# Recognition of a NIPSNAP family protein by a nanobody

A surface that mixes charged and nonpolar side chains poses a double problem. A binder must cover the nonpolar groups closely while leaving each nearby charge either a partner or access to water. The site studied here, on a NIPSNAP family protein from Actinomycetes, was of this kind, with two helical stretches joined by a short loop. All structures and effects on binding described below were a prediction model's estimates, presumably reasonable but never measured.

Target sequence: MITCVVDYTIDAAKVAEFERFAQRWIELVNEHGGTHHGYFLPSEGASDKALALFSFPSLAAYEEYRQLFGVHPDFVAADKIRDDSGCVLRYERSFMRPLLPD

Starting nanobody (VHH): QVQLVESGGGLVQTGDSLRLSCAASGRTFSINPMGWFRQAPGKERELVAAIAGSGRVAYYADFAKGRFTISRDNAKNMLYLRMSSLKPEDTAVYYCAANDPGRYLADPDDADYWGQGTQVTVSS

Residues are numbered sequentially along each chain, not by an antibody scheme. A script made each candidate by applying swaps to the template, meaning the best design up to that point. The first template was the starting nanobody, which could not be placed on the target with confidence.

1. The swaps R56Y and N99S, in the binder's CDR2 and CDR3 loops respectively, were together expected to hurt binding. The first exchanged a flexible cation for an aromatic ring, and the second replaced an amide with a smaller hydroxyl side chain. Neither candidate nor template had a reliable position on the target, so contacts could not explain the result. The template was kept.

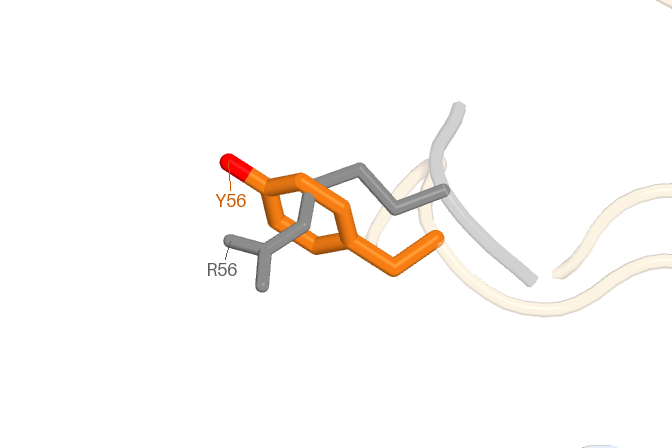
The R56Y site in overlay, with the old side chain gray and the new one orange; target residues, blue in the close-ups, are too distant to appear here. The close-ups each come from a single predicted structure, whose polar contacts are dashed; the text follows the consensus of the predictions, so the two can differ.

2. R56Y alone was also predicted to destabilize the complex, and it was set aside. Again no dependable binding geometry emerged. The comparison did show that tyrosine at binder position 56 was unfavorable in the starting background even without the CDR3 swap.

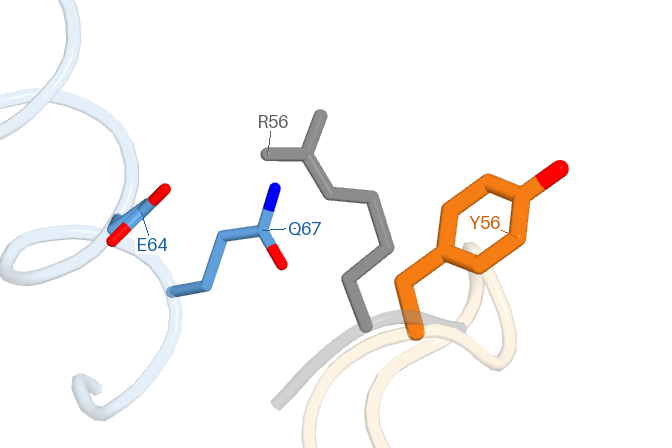
R56Y beside target Glu64 and Gln67.

3. Three CDR2 swaps, A52L, V57L and Y59W, were expected to hurt. Each added nonpolar bulk, which generally pays off only when a matching surface is available to bury it. The binder's placement remained uncertain, so no such fit could be assessed, and the starting nanobody continued as the template.

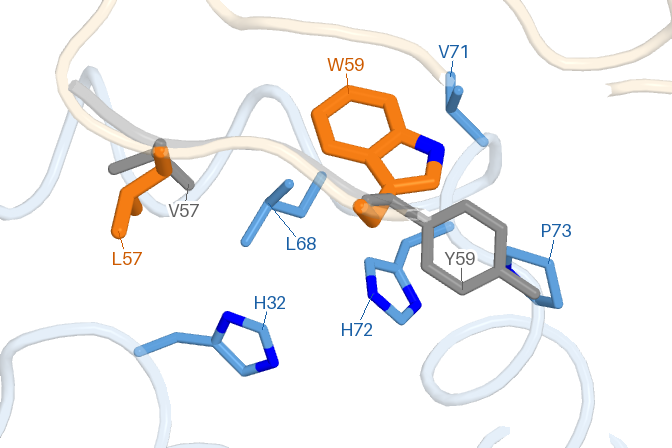
Y59W and V57L in overlay, with target His32, Leu68, Val71, His72 and Pro73.

4. Combining F29S in CDR1 with I51Y and R56Y in CDR2 was predicted to stabilize the complex, and this candidate became the template. The nanobody now took up a definite position, in which its Tyr56 grazed target Gln67. Neither Ser29 nor Tyr51 of the binder made a consistent contact. Since R56Y alone had been unfavorable, one or both of its companions presumably made the difference, perhaps by altering how the loops were presented.

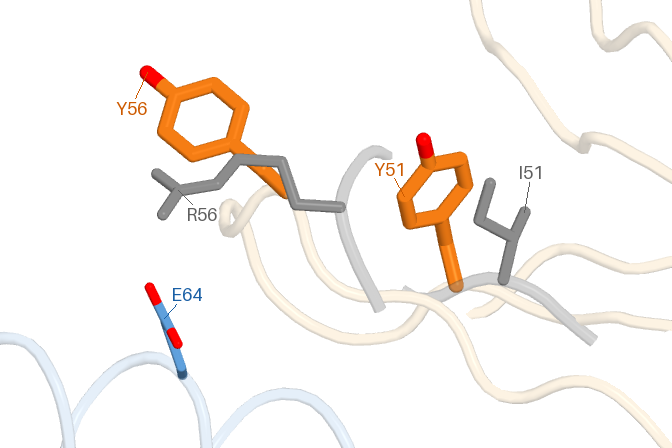
R56Y and I51Y, shown with target Glu64.

5. N32G in CDR1 and R103K in CDR3 were jointly expected to help, and both were carried forward. Binder position 32 had no lasting contact before or after, while Lys103 just reached target Gly70, where the arginine had made no steady contact. More happened in and around CDR2. Binder Tyr56 settled against target Gln67, and binder Ala58 against target Leu68 and Val71. Meanwhile, binder Ala50 and Val57 lost their respective contacts with target Val71 and Gln67. The benefit may therefore have come from a repositioning of the binder, though it could not be assigned to either swap.

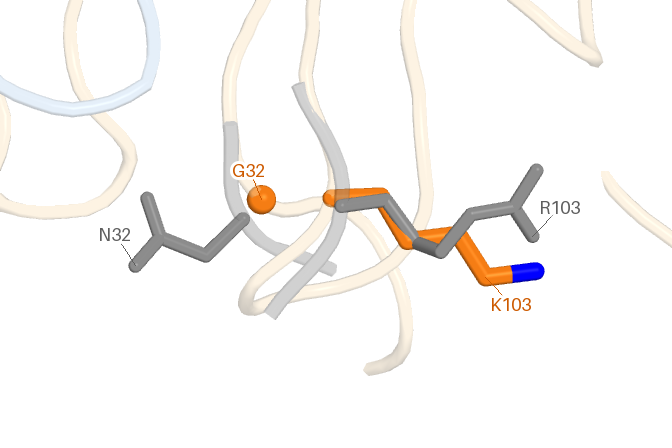
R103K and N32G, with no target residue near enough to draw.

6. The single CDR2 swap V57K was predicted to stabilize the complex greatly, making this candidate the new template. The valine had lacked a steady partner, whereas the lysine lay along target Glu64 and Gln67 and formed a salt bridge with Glu64. Its long chain and terminal positive charge plausibly suited this polar, acidic stretch of helix. The neighbors adjusted as well: binder Ala50 and Ala52 closed onto target Val71, and binder Tyr56 gained a backbone hydrogen bond to target Gln67. In exchange, binder Ser54 lost its hydrogen bond to that glutamine, and binder Ala58 left target Leu68 and Val71.

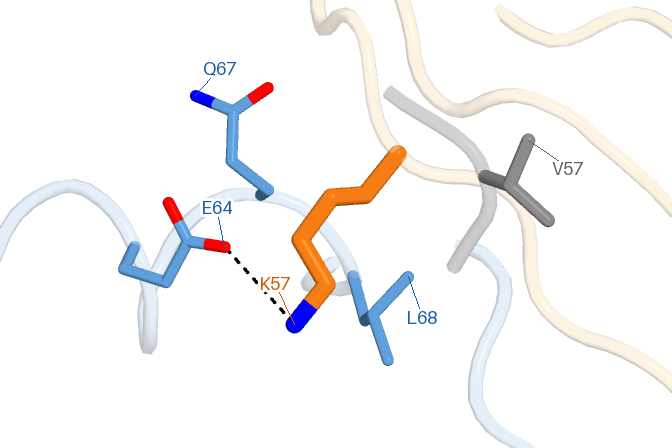
V57K with target Glu64, Gln67 and Leu68.

7. A candidate carrying A52T, G55Y and Y56G was expected to hurt binding badly and was discarded. In the template, binder Ala52 rested on target Val71 and binder Gly55 brushed target Gln67. Binder Tyr56 both packed against and hydrogen-bonded to target Glu64 and Gln67. After the swaps, the nanobody could no longer be placed reliably. Removing the ring and crowding two small positions were both plausible causes.

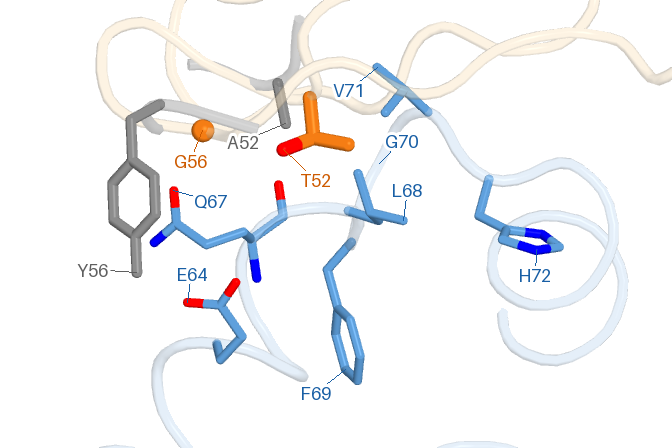
A52T and Y56G laid onto the template's pose, near target Glu64 and the stretch from Gln67 to His72.

8. Strong destabilization was predicted for A52F with Y104G, so the template stood. Binder Tyr104 had been a broad CDR3 contact, lying against target Gly70, Val76 and Lys80 and hydrogen-bonding to Asp83. Glycine could supply neither the ring nor the hydroxyl, and phenylalanine may have been too large for the alanine's place beside target Val71. The candidate had no trustworthy binding geometry, and the two effects could not be separated.

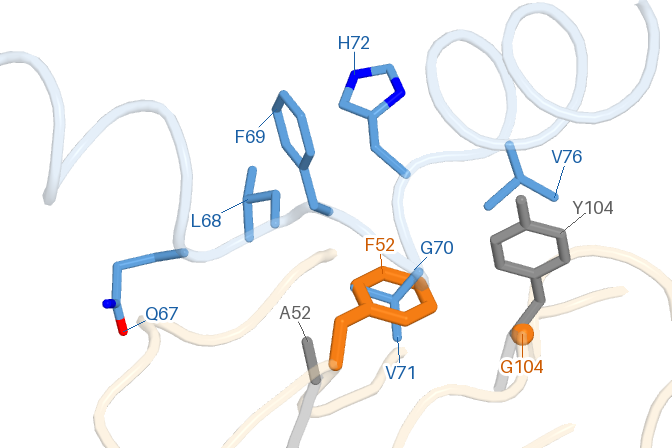
A52F and Y104G laid onto the template's pose, with target Gln67 through His72 and Val76.

9. G55F and L105T together were expected to hurt severely and were not retained. Binder Gly55 had only skimmed target Gln67, and binder Leu105 had shared a main-chain hydrogen bond with target Gly70. These contacts did not readily explain why a defined binding mode was lost, since threonine has the same backbone groups as leucine. Loop shape was one possibility, because glycine permits unusual turns and a β-branched residue restricts the backbone.

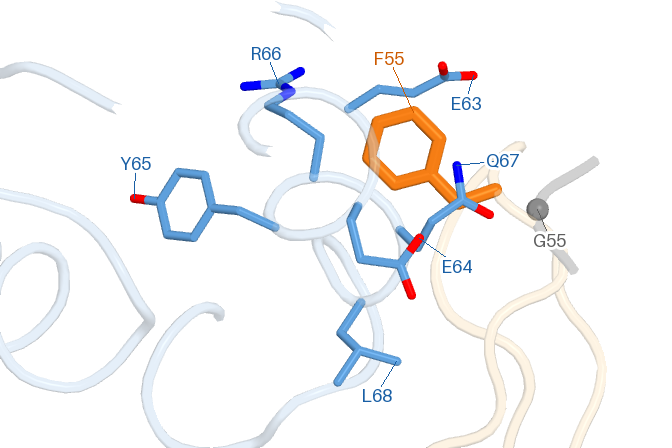
G55F laid onto the template's pose, beside target Glu63 through Leu68.

10. The triple swap Y59E, Y104K and L105D was predicted to destabilize the complex sharply, and the template was unchanged. Binder Tyr59 had covered target Val71, His72 and Pro73, while binder Tyr104 and Leu105 had engaged target Gly70 and, through the tyrosine, the following helix. With charges at all three positions, no convincing placement remained. Lost aromatic packing and the cost of stripping water from charged groups probably both contributed.

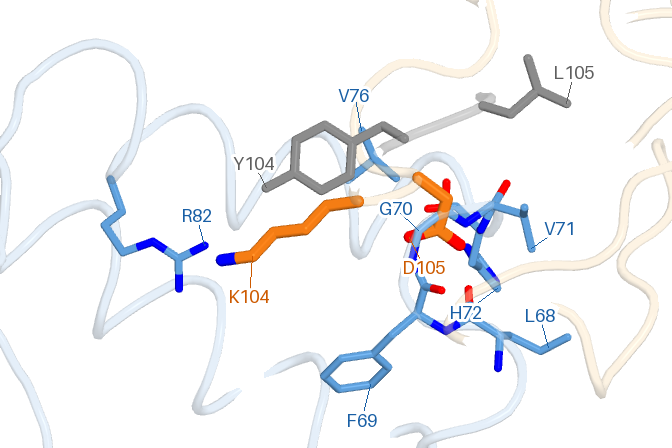
Y104K and L105D laid onto the template's pose, with target Leu68 through His72, Val76 and Arg82.

11. Pairing K57S with A106L was expected to hurt a great deal, and the pair was dropped. Serine lacked the reach and charge with which binder Lys57 had met target Glu64. Binder Ala106 had nestled among target Val71, Pro73 and Val76, where a leucine may have had too little room despite its suitable nonpolar character. Either change could have accounted for the candidate's uncertain position on the target.

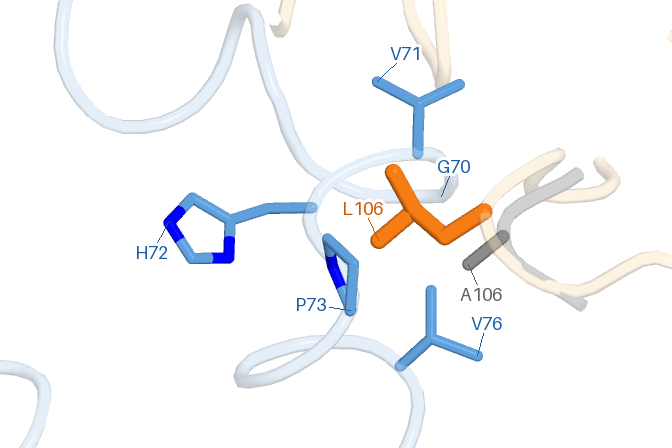
A106L laid onto the template's pose, among target Gly70, Val71, His72, Pro73 and Val76.

12. On its own, the CDR3 swap D110Y was predicted to destabilize the complex, so the aspartate stayed. Binder Asp110 had formed a salt bridge with target Lys80, and the tyrosine leaned on target Val76 instead. Packing was also lost between binder Tyr104 and target Lys80, and between the binder's framework residue Leu47 and target Pro73. The new nonpolar contact apparently did not repay the loss of the ion pair and the accompanying packing.

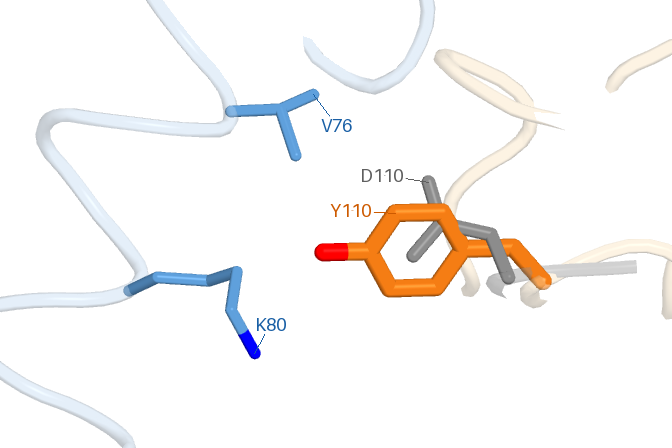
D110Y with target Val76 and Lys80.

13. K57G, Y104R and A106L were together expected to hurt heavily, and none was adopted. The swaps removed the binder's salt bridge to target Glu64, put a cation where tyrosine had lain against target Lys80, and enlarged the side chain facing target Val71, Pro73 and Val76. No reliable complex was obtained. Both candidates containing A106L had now fared poorly, but both had also lost binder Lys57, so the leucine could not be singled out.

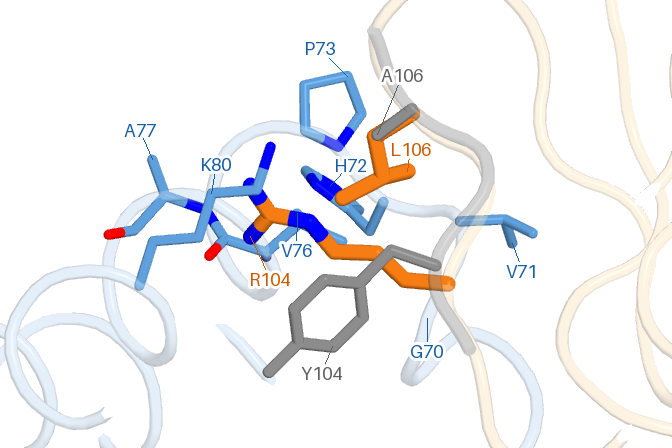
Y104R and A106L laid onto the template's pose, with target Gly70 through Pro73, Val76, Ala77 and Lys80.

14. For L105I with A106S, the prediction was a large destabilization, and the template was retained. Most local contacts survived. Binder Ile105 kept the main-chain hydrogen bond to target Gly70 and added packing against Val71, while binder Ser106 met the same target residues as the alanine had. However, binder Leu47 parted from target Pro73, and binder Tyr104 from target Gly70. A hydroxyl in nonpolar surroundings or β-branching in the loop may have been costly, but the contacts alone did not account for the size of the effect.

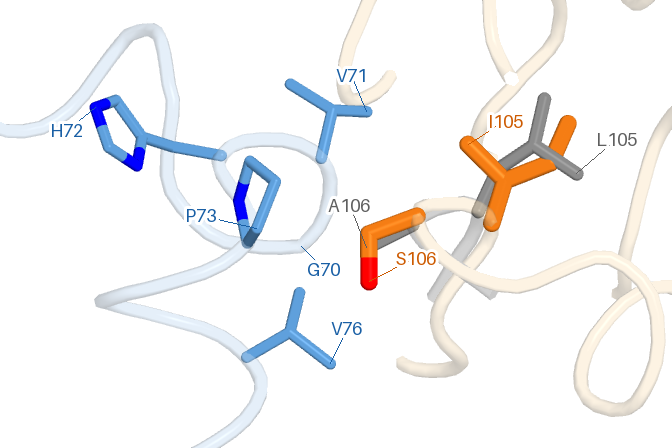
A106S and L105I with target Gly70, Val71, His72, Pro73 and Val76.

15. Y51R with D107Q was expected to leave binding about the same, and the candidate did not replace the template. Before and after, binder position 51 lay only at the fringe of target Val71, and position 107 at the fringe of target Lys80, which may explain the tolerance. Yet binder Ala52 and Ala106 lost their packing against target Val71, and binder Lys57 lost its salt bridge to target Glu64. This suggested that the earlier benefit of V57K involved more than the ion pair.

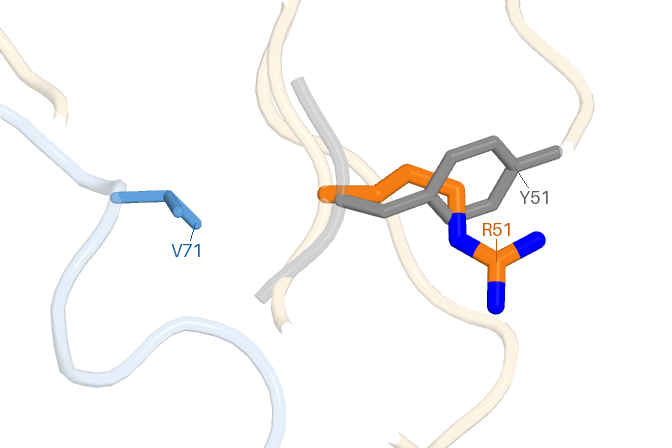
Y51R beside target Val71.

16. Y51Q combined with Y104H was predicted to destabilize the complex markedly and was rejected. Binder Gln51, like the tyrosine, hardly reached target Val71. Binder His104 lay against target Val76 and Asp79, giving up the tyrosine's contacts with Gly70 and Lys80 and its hydrogen bond to Asp83. The binder also lost the Ala52 packing and the Lys57 salt bridge, but candidate 15 had lost both without evident cost. Y104H was thus the likelier cause, although it was not tested alone.

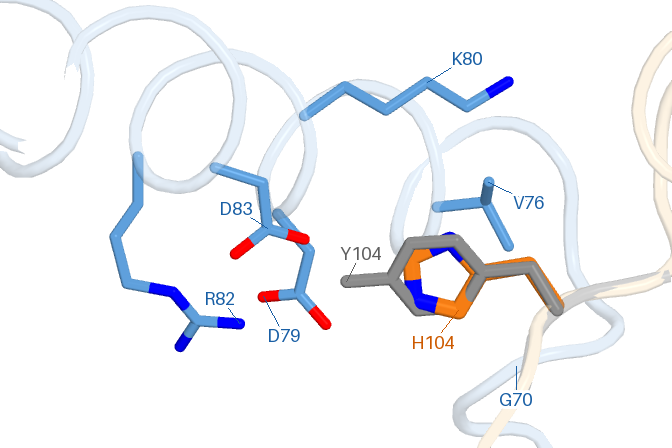
Y104H with target Gly70, Val76, Asp79, Lys80, Arg82 and Asp83.

17. A50L, a lone swap in CDR2, was expected to hurt greatly, and the alanine was kept. The methyl group of binder Ala50 had sat against target Val71, and with leucine there the nanobody had no well-defined position. Because both residues are nonpolar, size was the probable reason: the larger side chain may have held the two surfaces apart.

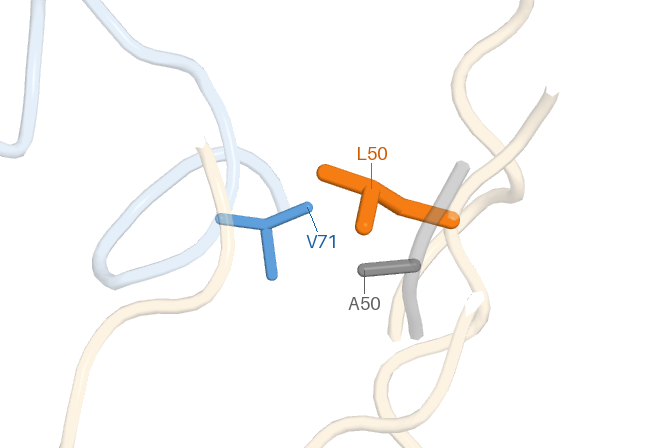
A50L next to target Val71.

18. Y56R, K57V and D110Y were collectively predicted to destabilize the complex severely, leaving the template in place. The first two restored the starting residues where binder Tyr56 and Lys57 had gripped target Glu64 and Gln67. The third removed the salt bridge to target Lys80, a change already unfavorable by itself. No credible binding mode remained, plausibly because polar contacts with both helices were disrupted at once.

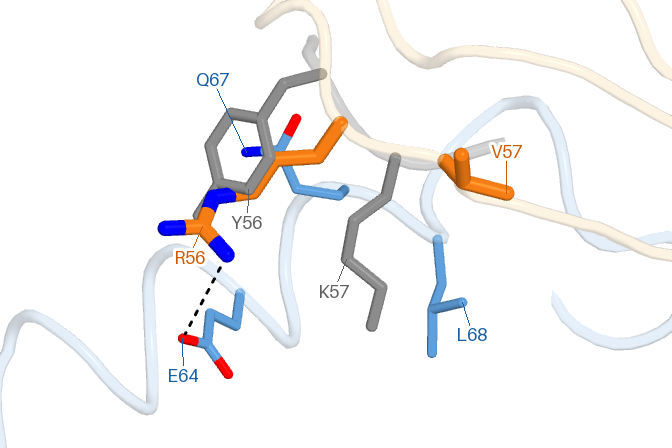
Y56R and K57V with target Glu64, Gln67 and Leu68.

The best design overall was candidate 6, which carried F29S, N32G, I51Y, R56Y, V57K and R103K. It was predicted to form a far more stable complex than the starting nanobody, although its modelled interface was only moderately certain.

Final sequence: QVQLVESGGGLVQTGDSLRLSCAASGRTSSIGPMGWFRQAPGKERELVAAYAGSGYKAYYADFAKGRFTISRDNAKNMLYLRMSSLKPEDTAVYYCAANDPGKYLADPDDADYWGQGTQVTVSS

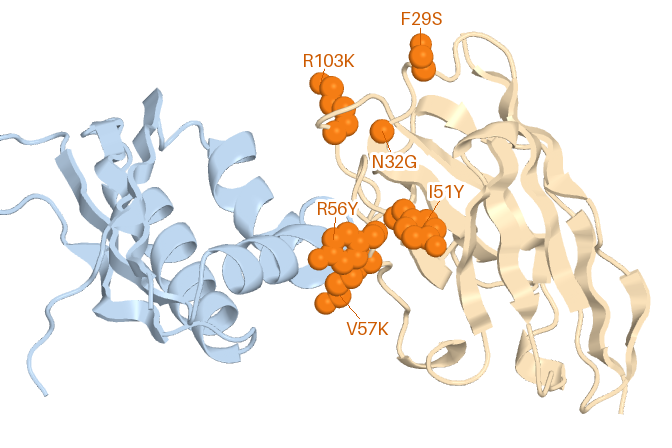
The whole final complex, with the target pale blue, the binder pale orange and the side chains that differ from the start as orange spheres.

The predictions favored a close nonpolar fit in the middle of the site, with polar partners on either side. Target Val71, Pro73 and Val76 formed the center, which was met by the small binder residues Ala50, Ala52 and Ala106, supported by Leu47 and the ring of Tyr59. On one flank, binder Tyr56 and the long, cationic Lys57 engaged target Glu64 and Gln67. On the other, binder Tyr104 combined aromatic packing with a hydrogen bond to target Asp83, and the acidic binder Asp110 paired with target Lys80. The backbone of binder Leu105 held target Gly70.

Single swaps gave the clearest support for alanine at binder position 50, lysine at 57 and aspartate at 110. Combined swaps argued less directly against enlarging Ala52, Gly55 or Ala106, placing polar groups at 105 or 106, and replacing the tyrosines at 56, 59 or 104. Above all, the predictions favored keeping side chains small where they faced the target's nonpolar center, and keeping complementary charges at its edges.